Editing a nanobody against the toxin RelE

The target is the addiction module toxin RelE from the Bacteroidota/Chlorobiota group: MAKRVIWSHQAHINRKEILQYWNERNKSNQYSRKLNELIKNAVIQISIFPKIGIPTDFEDVRCKTLKDYRIFYKEESDTISILSIWDCRKNPDEIKKIL

The starting nanobody, numbered sequentially along its chain, is: QVQLQESGGGLVQAGGSLRLSCAASGSISDINFGGWYRQAPGKQRELLASIFNNGGINYADSVKDRFTISRDNAKNTVYLQINSLKPEDTAVYYCNSLVVDDGIDLEEYWGQGTQVTVSS

The predicted pose of the binder on its target:
């Protein structure tokens, strides 16, 4: 069974900002729609296979790569918390502030 | 609003085969994932095989090489071919669909289940 998925406020903002970035860059929503489908499928994979991501330095936090992004998530007893979606091109020290 | 209807279960001798069908109706363009699970009496429901809307397929180790998942998009139907059946495969088989809508909410839909009974 899929675990229940909860999106943090930060992760929700990250997703919106990522999709908006591509809409503005491309003057079209064609790629952002495709990227959103990849995000949905990655979250489904995490919900069914919580160990699919690589462990991080943060306790109980795992990371699944998607294109140039990393989805950080925490597994709890019956839930998955999506903590952030991080752009791999940004300064990695900043990820500590949102985890 | 996804409705799932399973068919194809029944009684079969060990070593036999069945093809299970899961017909989907309703908001079927929203489906991101299709899965087949089973549950034997007193056991937890286990995932056997899955197929994503992009065609990605996965199998549980316990059934790989014997079970095959496939999809007919024209009929909105996901199949599970179950071969070389053993008495321990006796269970209720369930199909499942996952939908992620624009609000990022994960919704899970289940069929009613179909009984597979494997006699020795």
């Amino acid at each position: 069974m899929a675990k229940r998925v909860i999106w943090s406020h930060q992760a929700h903002i990250n997703r919106k900002e990522i999709l908006q970035y591509w809409n503005e860059r491309n003057k079209s929503n064609q790629y952002s729609r495709k990227l959103n489908e990849l995000i949905k499928n990655a979250v489904i994979q995490i919900s069914i296979f919580p160990k699919i991501g690589i462990p991080t330095d943060f306790e109980d936090v795992r990371c699944k790569t998607l294109k140039d992004y990393r989805i950080f998530y925490k597994e709890e007893s019956d839930t998955i918390s999506i903590l952030s979606i991080w752009d791999c091109r940004k300064n990695p020290d900043e990820i500590k502030k949102i985890l | 609003q996804v409705q799932l209807q399973e068919s194809g279960g029944g009684l079969v001798q060990a070593g036999g085969s069945l093809r299970l069908s899961c017909a989907a109706s309703g908001s079927i363009s929203d489906i991101n994932f299709g899965g087949w699970y089973r549950q034997a009496p007193g056991k937890q429901r286990e995932l056997l095989a899955s197929i994503f809307n992009n065609g990605g397929i996965n199998y549980a180790d316990s059934v790989k090489d014997r079970f095959t998942i496939s999809r007919d998009n024209a009929k909105n139907t996901v199949y599970l071919q179950i071969n070389s059946l053993k008495p321990e495969d006796t269970a209720v088989y369930y199909c499942n669909s996952l939908v992620v809508d624009d609000g990022i909410d994960l919704e899970e839909y289940w069929g009613q289940g179909t009984q597979v009974t494997v006699s020795s």

All structures and binding effects here are inferred by computation, not observed.

The first variant combines F33Y in CDR1, F52H in CDR2 and I104L in CDR3, and is a far poorer predicted binder than the start. In the starting design, F33 rests on target I44 and I48, F52 on target N41, I44 and Q45, and I104 on target W7. The variant has no reliable pose. Added polarity beside the target's isoleucines may be costly, but the edits cannot be separated.

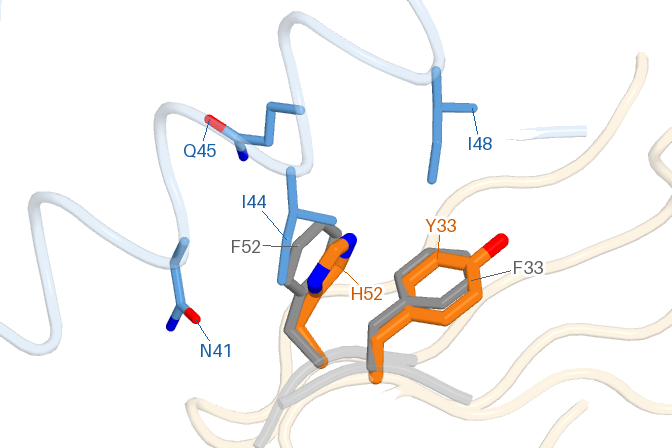
F52H and F33Y on the earlier pose by target N41, I44, Q45 and I48, with old side chains gray, new ones orange and target residues blue. In every panel, a dashed line is a polar contact in that particular model; only those that persist from model to model count as bonds in the text.

L98S, alone in CDR3, is predicted to be very harmful. The leucine lies against target A2, I44 and I48, and with serine the model finds no convincing complex. A small polar side chain probably leaves this hydrophobic patch uncovered.

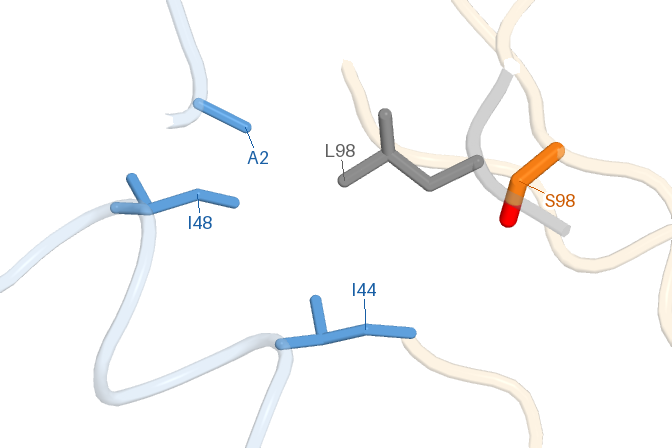
L98S on the earlier pose, with target A2, I44 and I48.

The CDR3 edit E108M is expected to hurt. The glutamate hydrogen-bonds to the backbone of target A2, whereas methionine only leans against that residue. Nonpolar contact seems a poor trade for the bond.

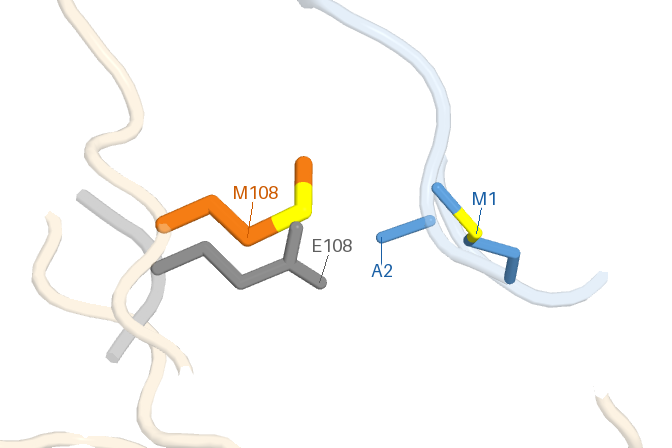
E108M beside target M1 and A2.

With N53D in CDR2, the design is far inferior by the score. The asparagine's hydrogen bond to target N41 gives way to an uncertain pose. Aspartate is similar in shape but cannot donate a hydrogen bond from its side chain, and its charge may be unwelcome near target E37.

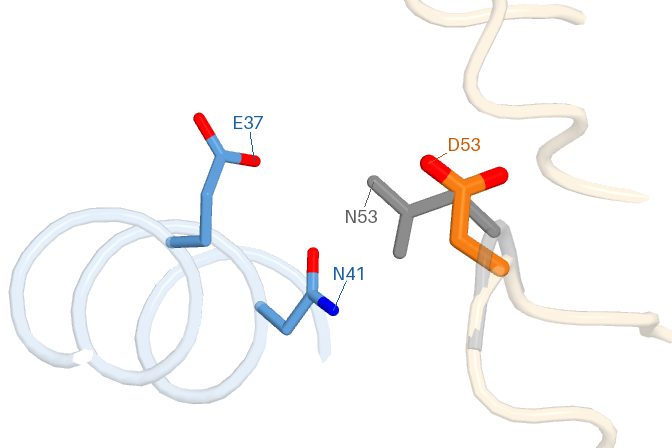
N53D on the earlier pose, with target E37 and N41.

Together, F33W, L98M and I104M are predicted to be helpful, and this variant becomes the current lead. W33 and M98 keep their predecessors' partners, while framework Y37 loses touch with target M1. Where I104 met only target W7, the longer, flexible methionine also reaches target H12, R15 and K40. That wider contact could explain the gain, though it is not tested alone.

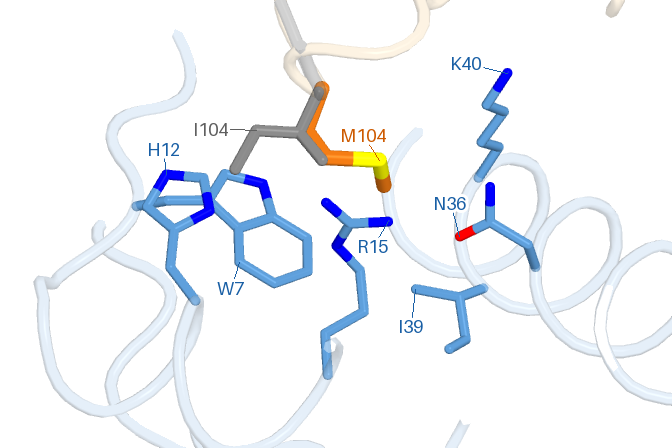
I104M among target W7, H12, R15, N36, I39 and K40.

M98Y, D101E and D102K, all in CDR3, are expected to hurt badly, and no dependable pose emerges. In the current lead, M98 covers target A2, I44 and I48, D101 grazes target K40, and D102 forms a salt bridge with that lysine. Reversing the charge at 102 could turn attraction into repulsion, and tyrosine may crowd position 98.

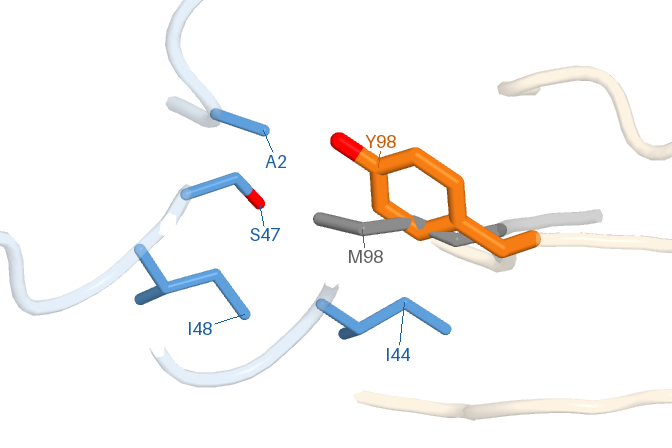
M98Y on the earlier pose, with target A2, I44, S47 and I48.

A variant carrying M98A, M104I and E108S is a much poorer predicted binder, with no settled placement. All three side chains get shorter, which may thin the cover over target I44 and I48, reduce the reach around target W7, and forfeit the bond to target A2.

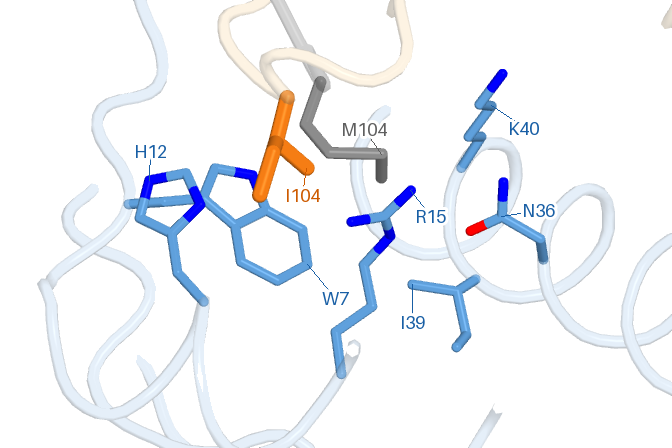
M104I with target W7, H12, R15, N36, I39 and K40.

F52W, G103I and E108M come out far inferior by the score. The first two add bulk where F52 meets the target helix at N41, I44 and Q45 and where G103 skims target H12. Without a trustworthy pose, crowding is only a guess, and E108M is already unfavorable by itself.

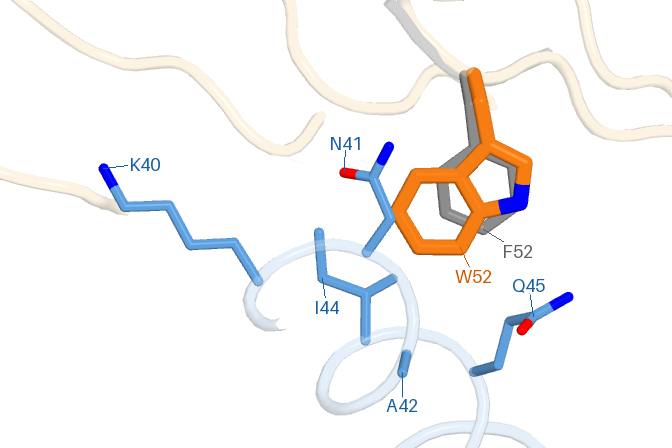
F52W on the earlier pose, with target K40, N41, A42, I44 and Q45.

Three serines, N32S in CDR1 with V100S and G103S in CDR3, are predicted to be very harmful. In the current lead, N32 hydrogen-bonds to target E37 and touches I44, while V100 lies on target K40 and I44 and bonds to K40 through its backbone. The variant cannot be placed with confidence, perhaps because serine is too small to preserve the packing.

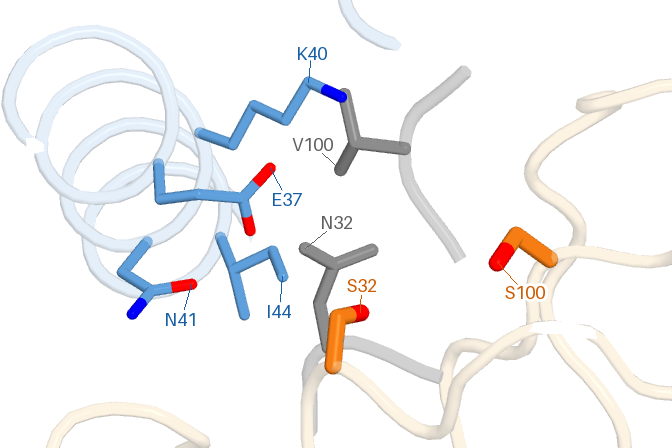
N32S and V100S on the earlier pose, with target E37, K40, N41 and I44.

Combining N32D, D101Y and L106F is expected to hurt severely and leaves the pose unresolved. Aspartate at 32 would face the like charge of target E37. In CDR3, L106 sits between target V5 and I44, where a rigid ring may fit less well.

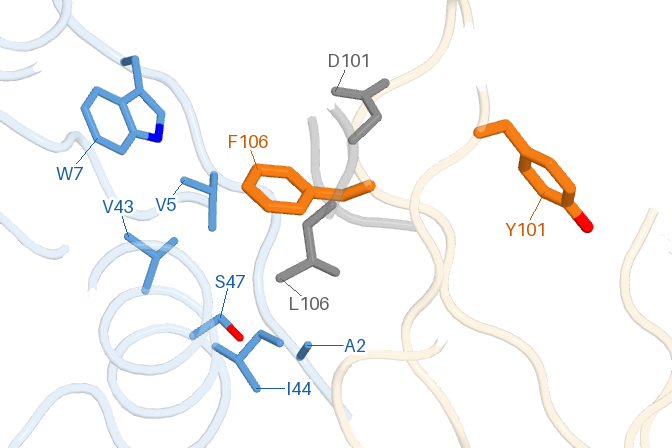
L106F and D101Y on the earlier pose, with target A2, V5, W7, V43, I44 and S47.

N58Q in CDR2, with M98Y and E108W, gives a far poorer predicted binder and no credible complex. N58 has no steady target contact, so suspicion falls on the two large aromatics, which replace residues that both touch target A2.

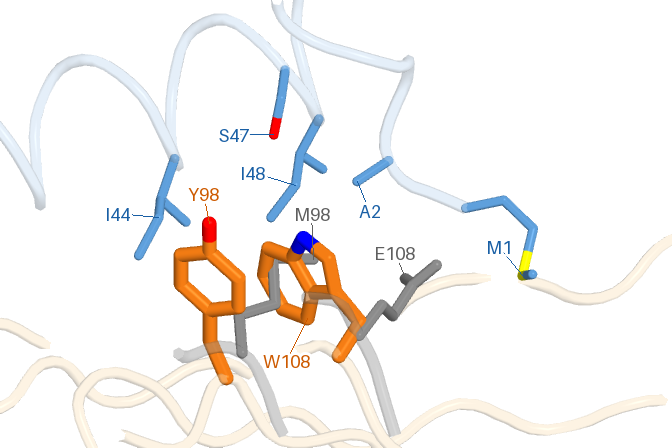
M98Y and E108W on the earlier pose, with target M1, A2, I44, S47 and I48.

The variant with N54H in CDR2, M104R and E108I is far inferior by the score, and its pose is indeterminate. N54 only brushes target L38 and N41. Arginine at 104 would bring positive charge toward target R15 and K40, and isoleucine cannot make E108's hydrogen bond, so either could contribute.

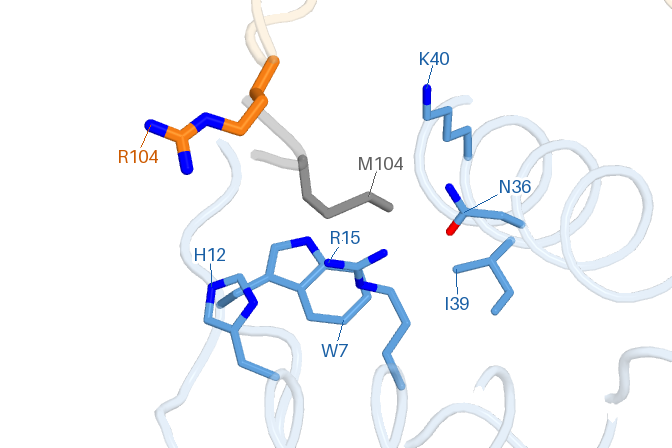
M104R on the earlier pose, with target W7, H12, R15, N36, I39 and K40.

V100M, G103A and L106N are predicted to do great harm. The nanobody still docks, but in a shifted position. M100 keeps valine's contacts and adds target V43, and A103 still only skims target H12. The polar N106 holds target V5 but loses I44. Weaker hydrophobic packing there may matter, though the larger residue at 100 could also drive the shift.

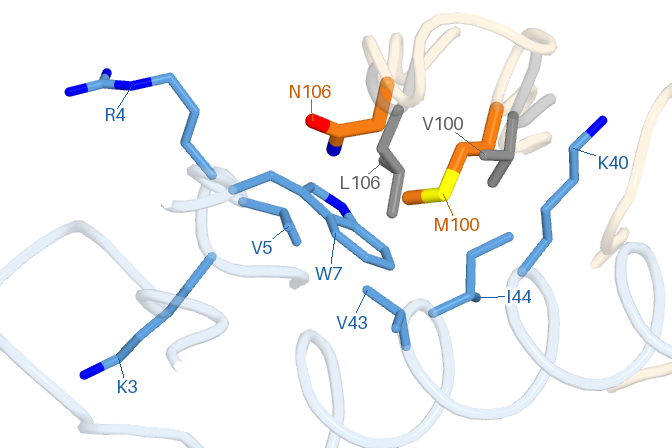
V100M and L106N with target K3, R4, V5, W7, K40, V43 and I44.

F52M, L106F and E108F also make a much poorer predicted binder, without a clear pose. They remove the ring lying on target N41, I44 and Q45, enlarge the residue on target V5, and give up the bond to target A2. Hydrophobicity alone does not appear sufficient.

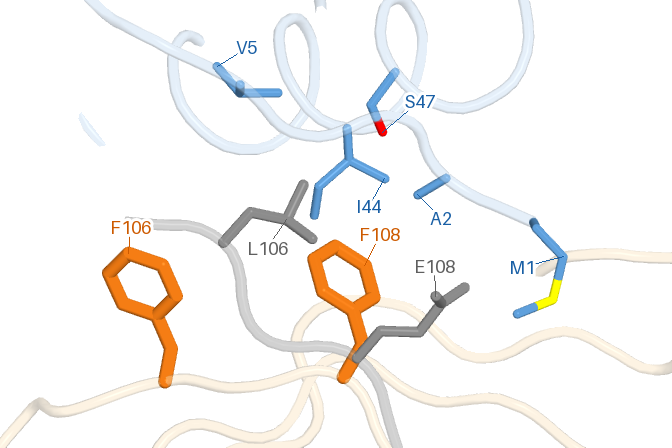
L106F and E108F on the earlier pose, with target M1, A2, V5, I44 and S47.

W33V, N53G and D102E are expected to hurt. Valine keeps target I44 but no longer reaches I48, and glycine loses the hydrogen bond that N53 makes to target E37 in the current lead. E102 preserves the salt bridge to target K40. Elsewhere, binder Y37 and N58 pick up target M1 and F49, and the M104 backbone bonds to target W7, apparently without offsetting the losses.

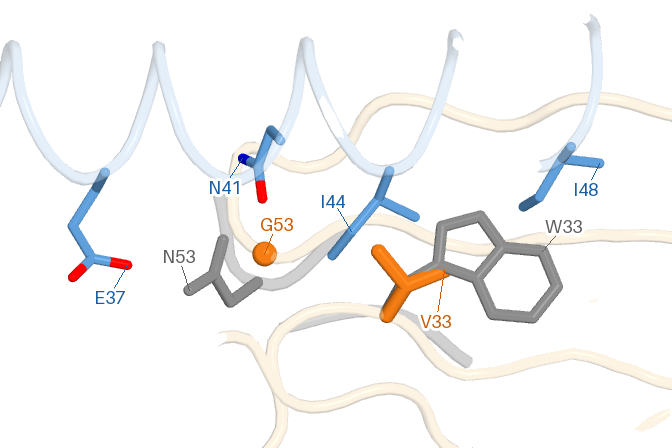
W33V and N53G with target E37, N41, I44 and I48.

W33F alone is superior by the score and becomes the current lead, retaining M98 and M104. Both rings touch target I44 and I48, so the contacts do not explain the difference. Phenylalanine may simply fit more comfortably, which suggests that the earlier three-edit gain came despite the tryptophan.

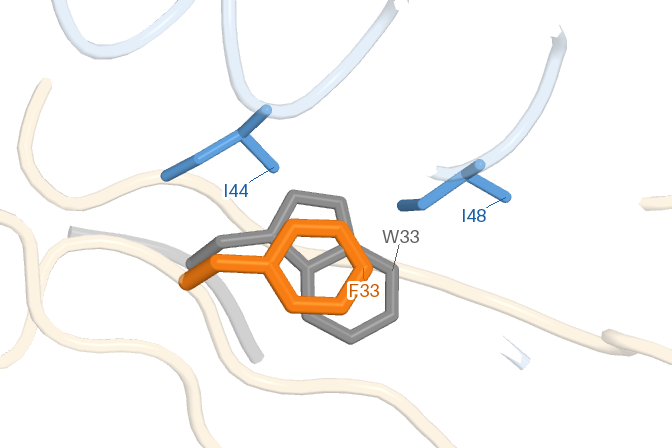
W33F against target I44 and I48.

G34N in CDR1, G56D in CDR2 and M98L yield a better predicted binder, and all three are carried forward. Positions 34 and 56 have no steady target contact before or after. L98 meets target A2, I44 and I48 just as methionine does, and binder Y37 regains target M1. Subtler packing or altered loop shape could be responsible, but no one edit can be credited.

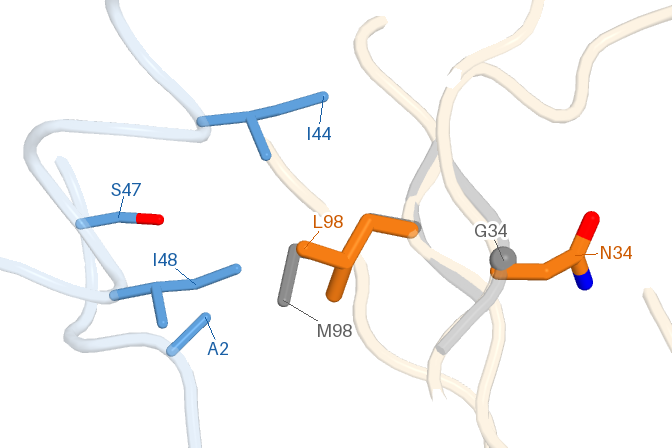
M98L and G34N with target A2, I44, S47 and I48.

N53D, D101Y and M104I are predicted to be harmful. N53 bonds to both target E37 and N41, whereas D53 keeps only N41 and puts its negative charge close to E37. Y101 loses the aspartate's faint contact with target K40. I104 touches target W7 and R15 and gains a backbone bond to W7, but gives up H12 and K40. Binder V100 and D102 also lose their hydrogen bond and salt bridge to K40, and L106 leaves target I44, suggesting a loosened CDR3.

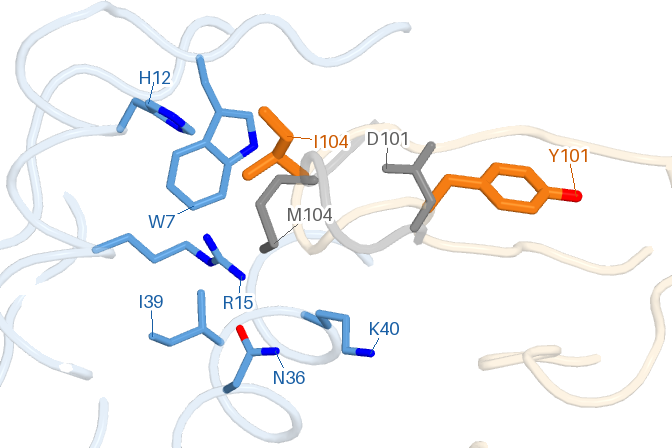
M104I and D101Y with target W7, H12, R15, N36, I39 and K40.

F52E, N53S and D101E are far inferior by the score, with no well-defined pose. Glutamate replaces a ring on target I44 with a charge, and serine may be too short to bridge target E37 and N41.

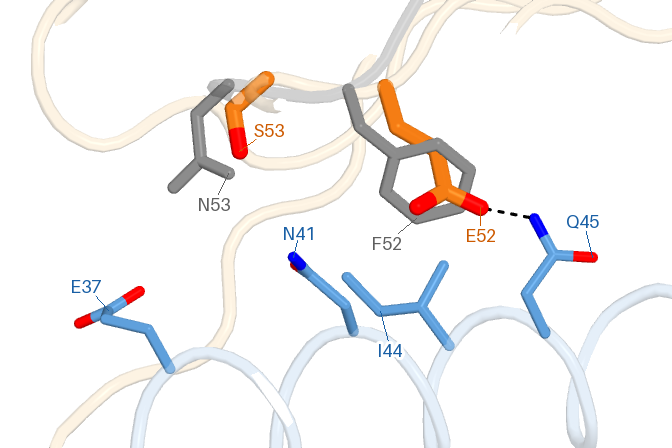
F52E and N53S on the earlier pose, with target E37, N41, I44 and Q45.

The best design overall is the current lead, which differs from the start by G34N, G56D and I104M. It is a far better predicted binder, with a confidently modelled interface: QVQLQESGGGLVQAGGSLRLSCAASGSISDINFNGWYRQAPGKQRELLASIFNNGDINYADSVKDRFTISRDNAKNTVYLQINSLKPEDTAVYYCNSLVVDDGMDLEEYWGQGTQVTVSS

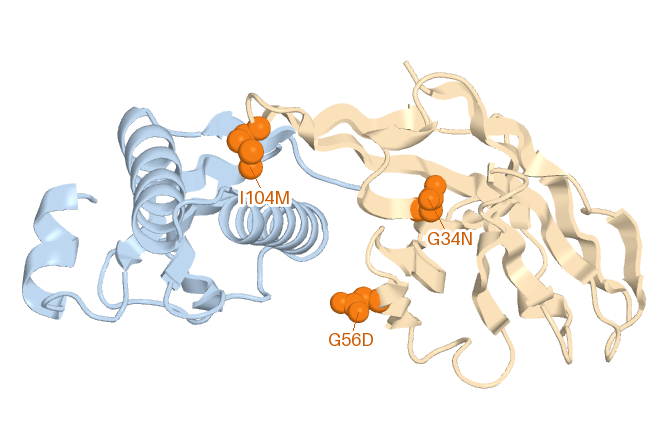
The final complex, with the target pale blue, the nanobody pale orange and side chains that differ from the start as orange spheres.

The predictions favor a close hydrophobic cover over the target helix at I44 and I48, supplied by binder F33, F52, L98, V100 and L106. Position 33 prefers phenylalanine to tryptophan, and position 98 suits leucine or methionine but not serine. Methionine at 104 spans target W7, H12, R15 and K40, although its benefit is inferred only from combined edits. Framework Y37 and W110 meet target M1, and framework L47 meets target F49.

Around this core, the predictions favor neutral amides at binder 32 and 53 facing target E37 and N41, an acidic residue at 102 for target K40, and glutamate at 108 for the backbone of target A2. They argue against negative charge near target E37 and against trading the bond at 108 for nonpolar contact. Less certainly, since those edits come only in groups, they disfavor positive charge near target R15 and K40, and aromatic rings at binder 98 or 106.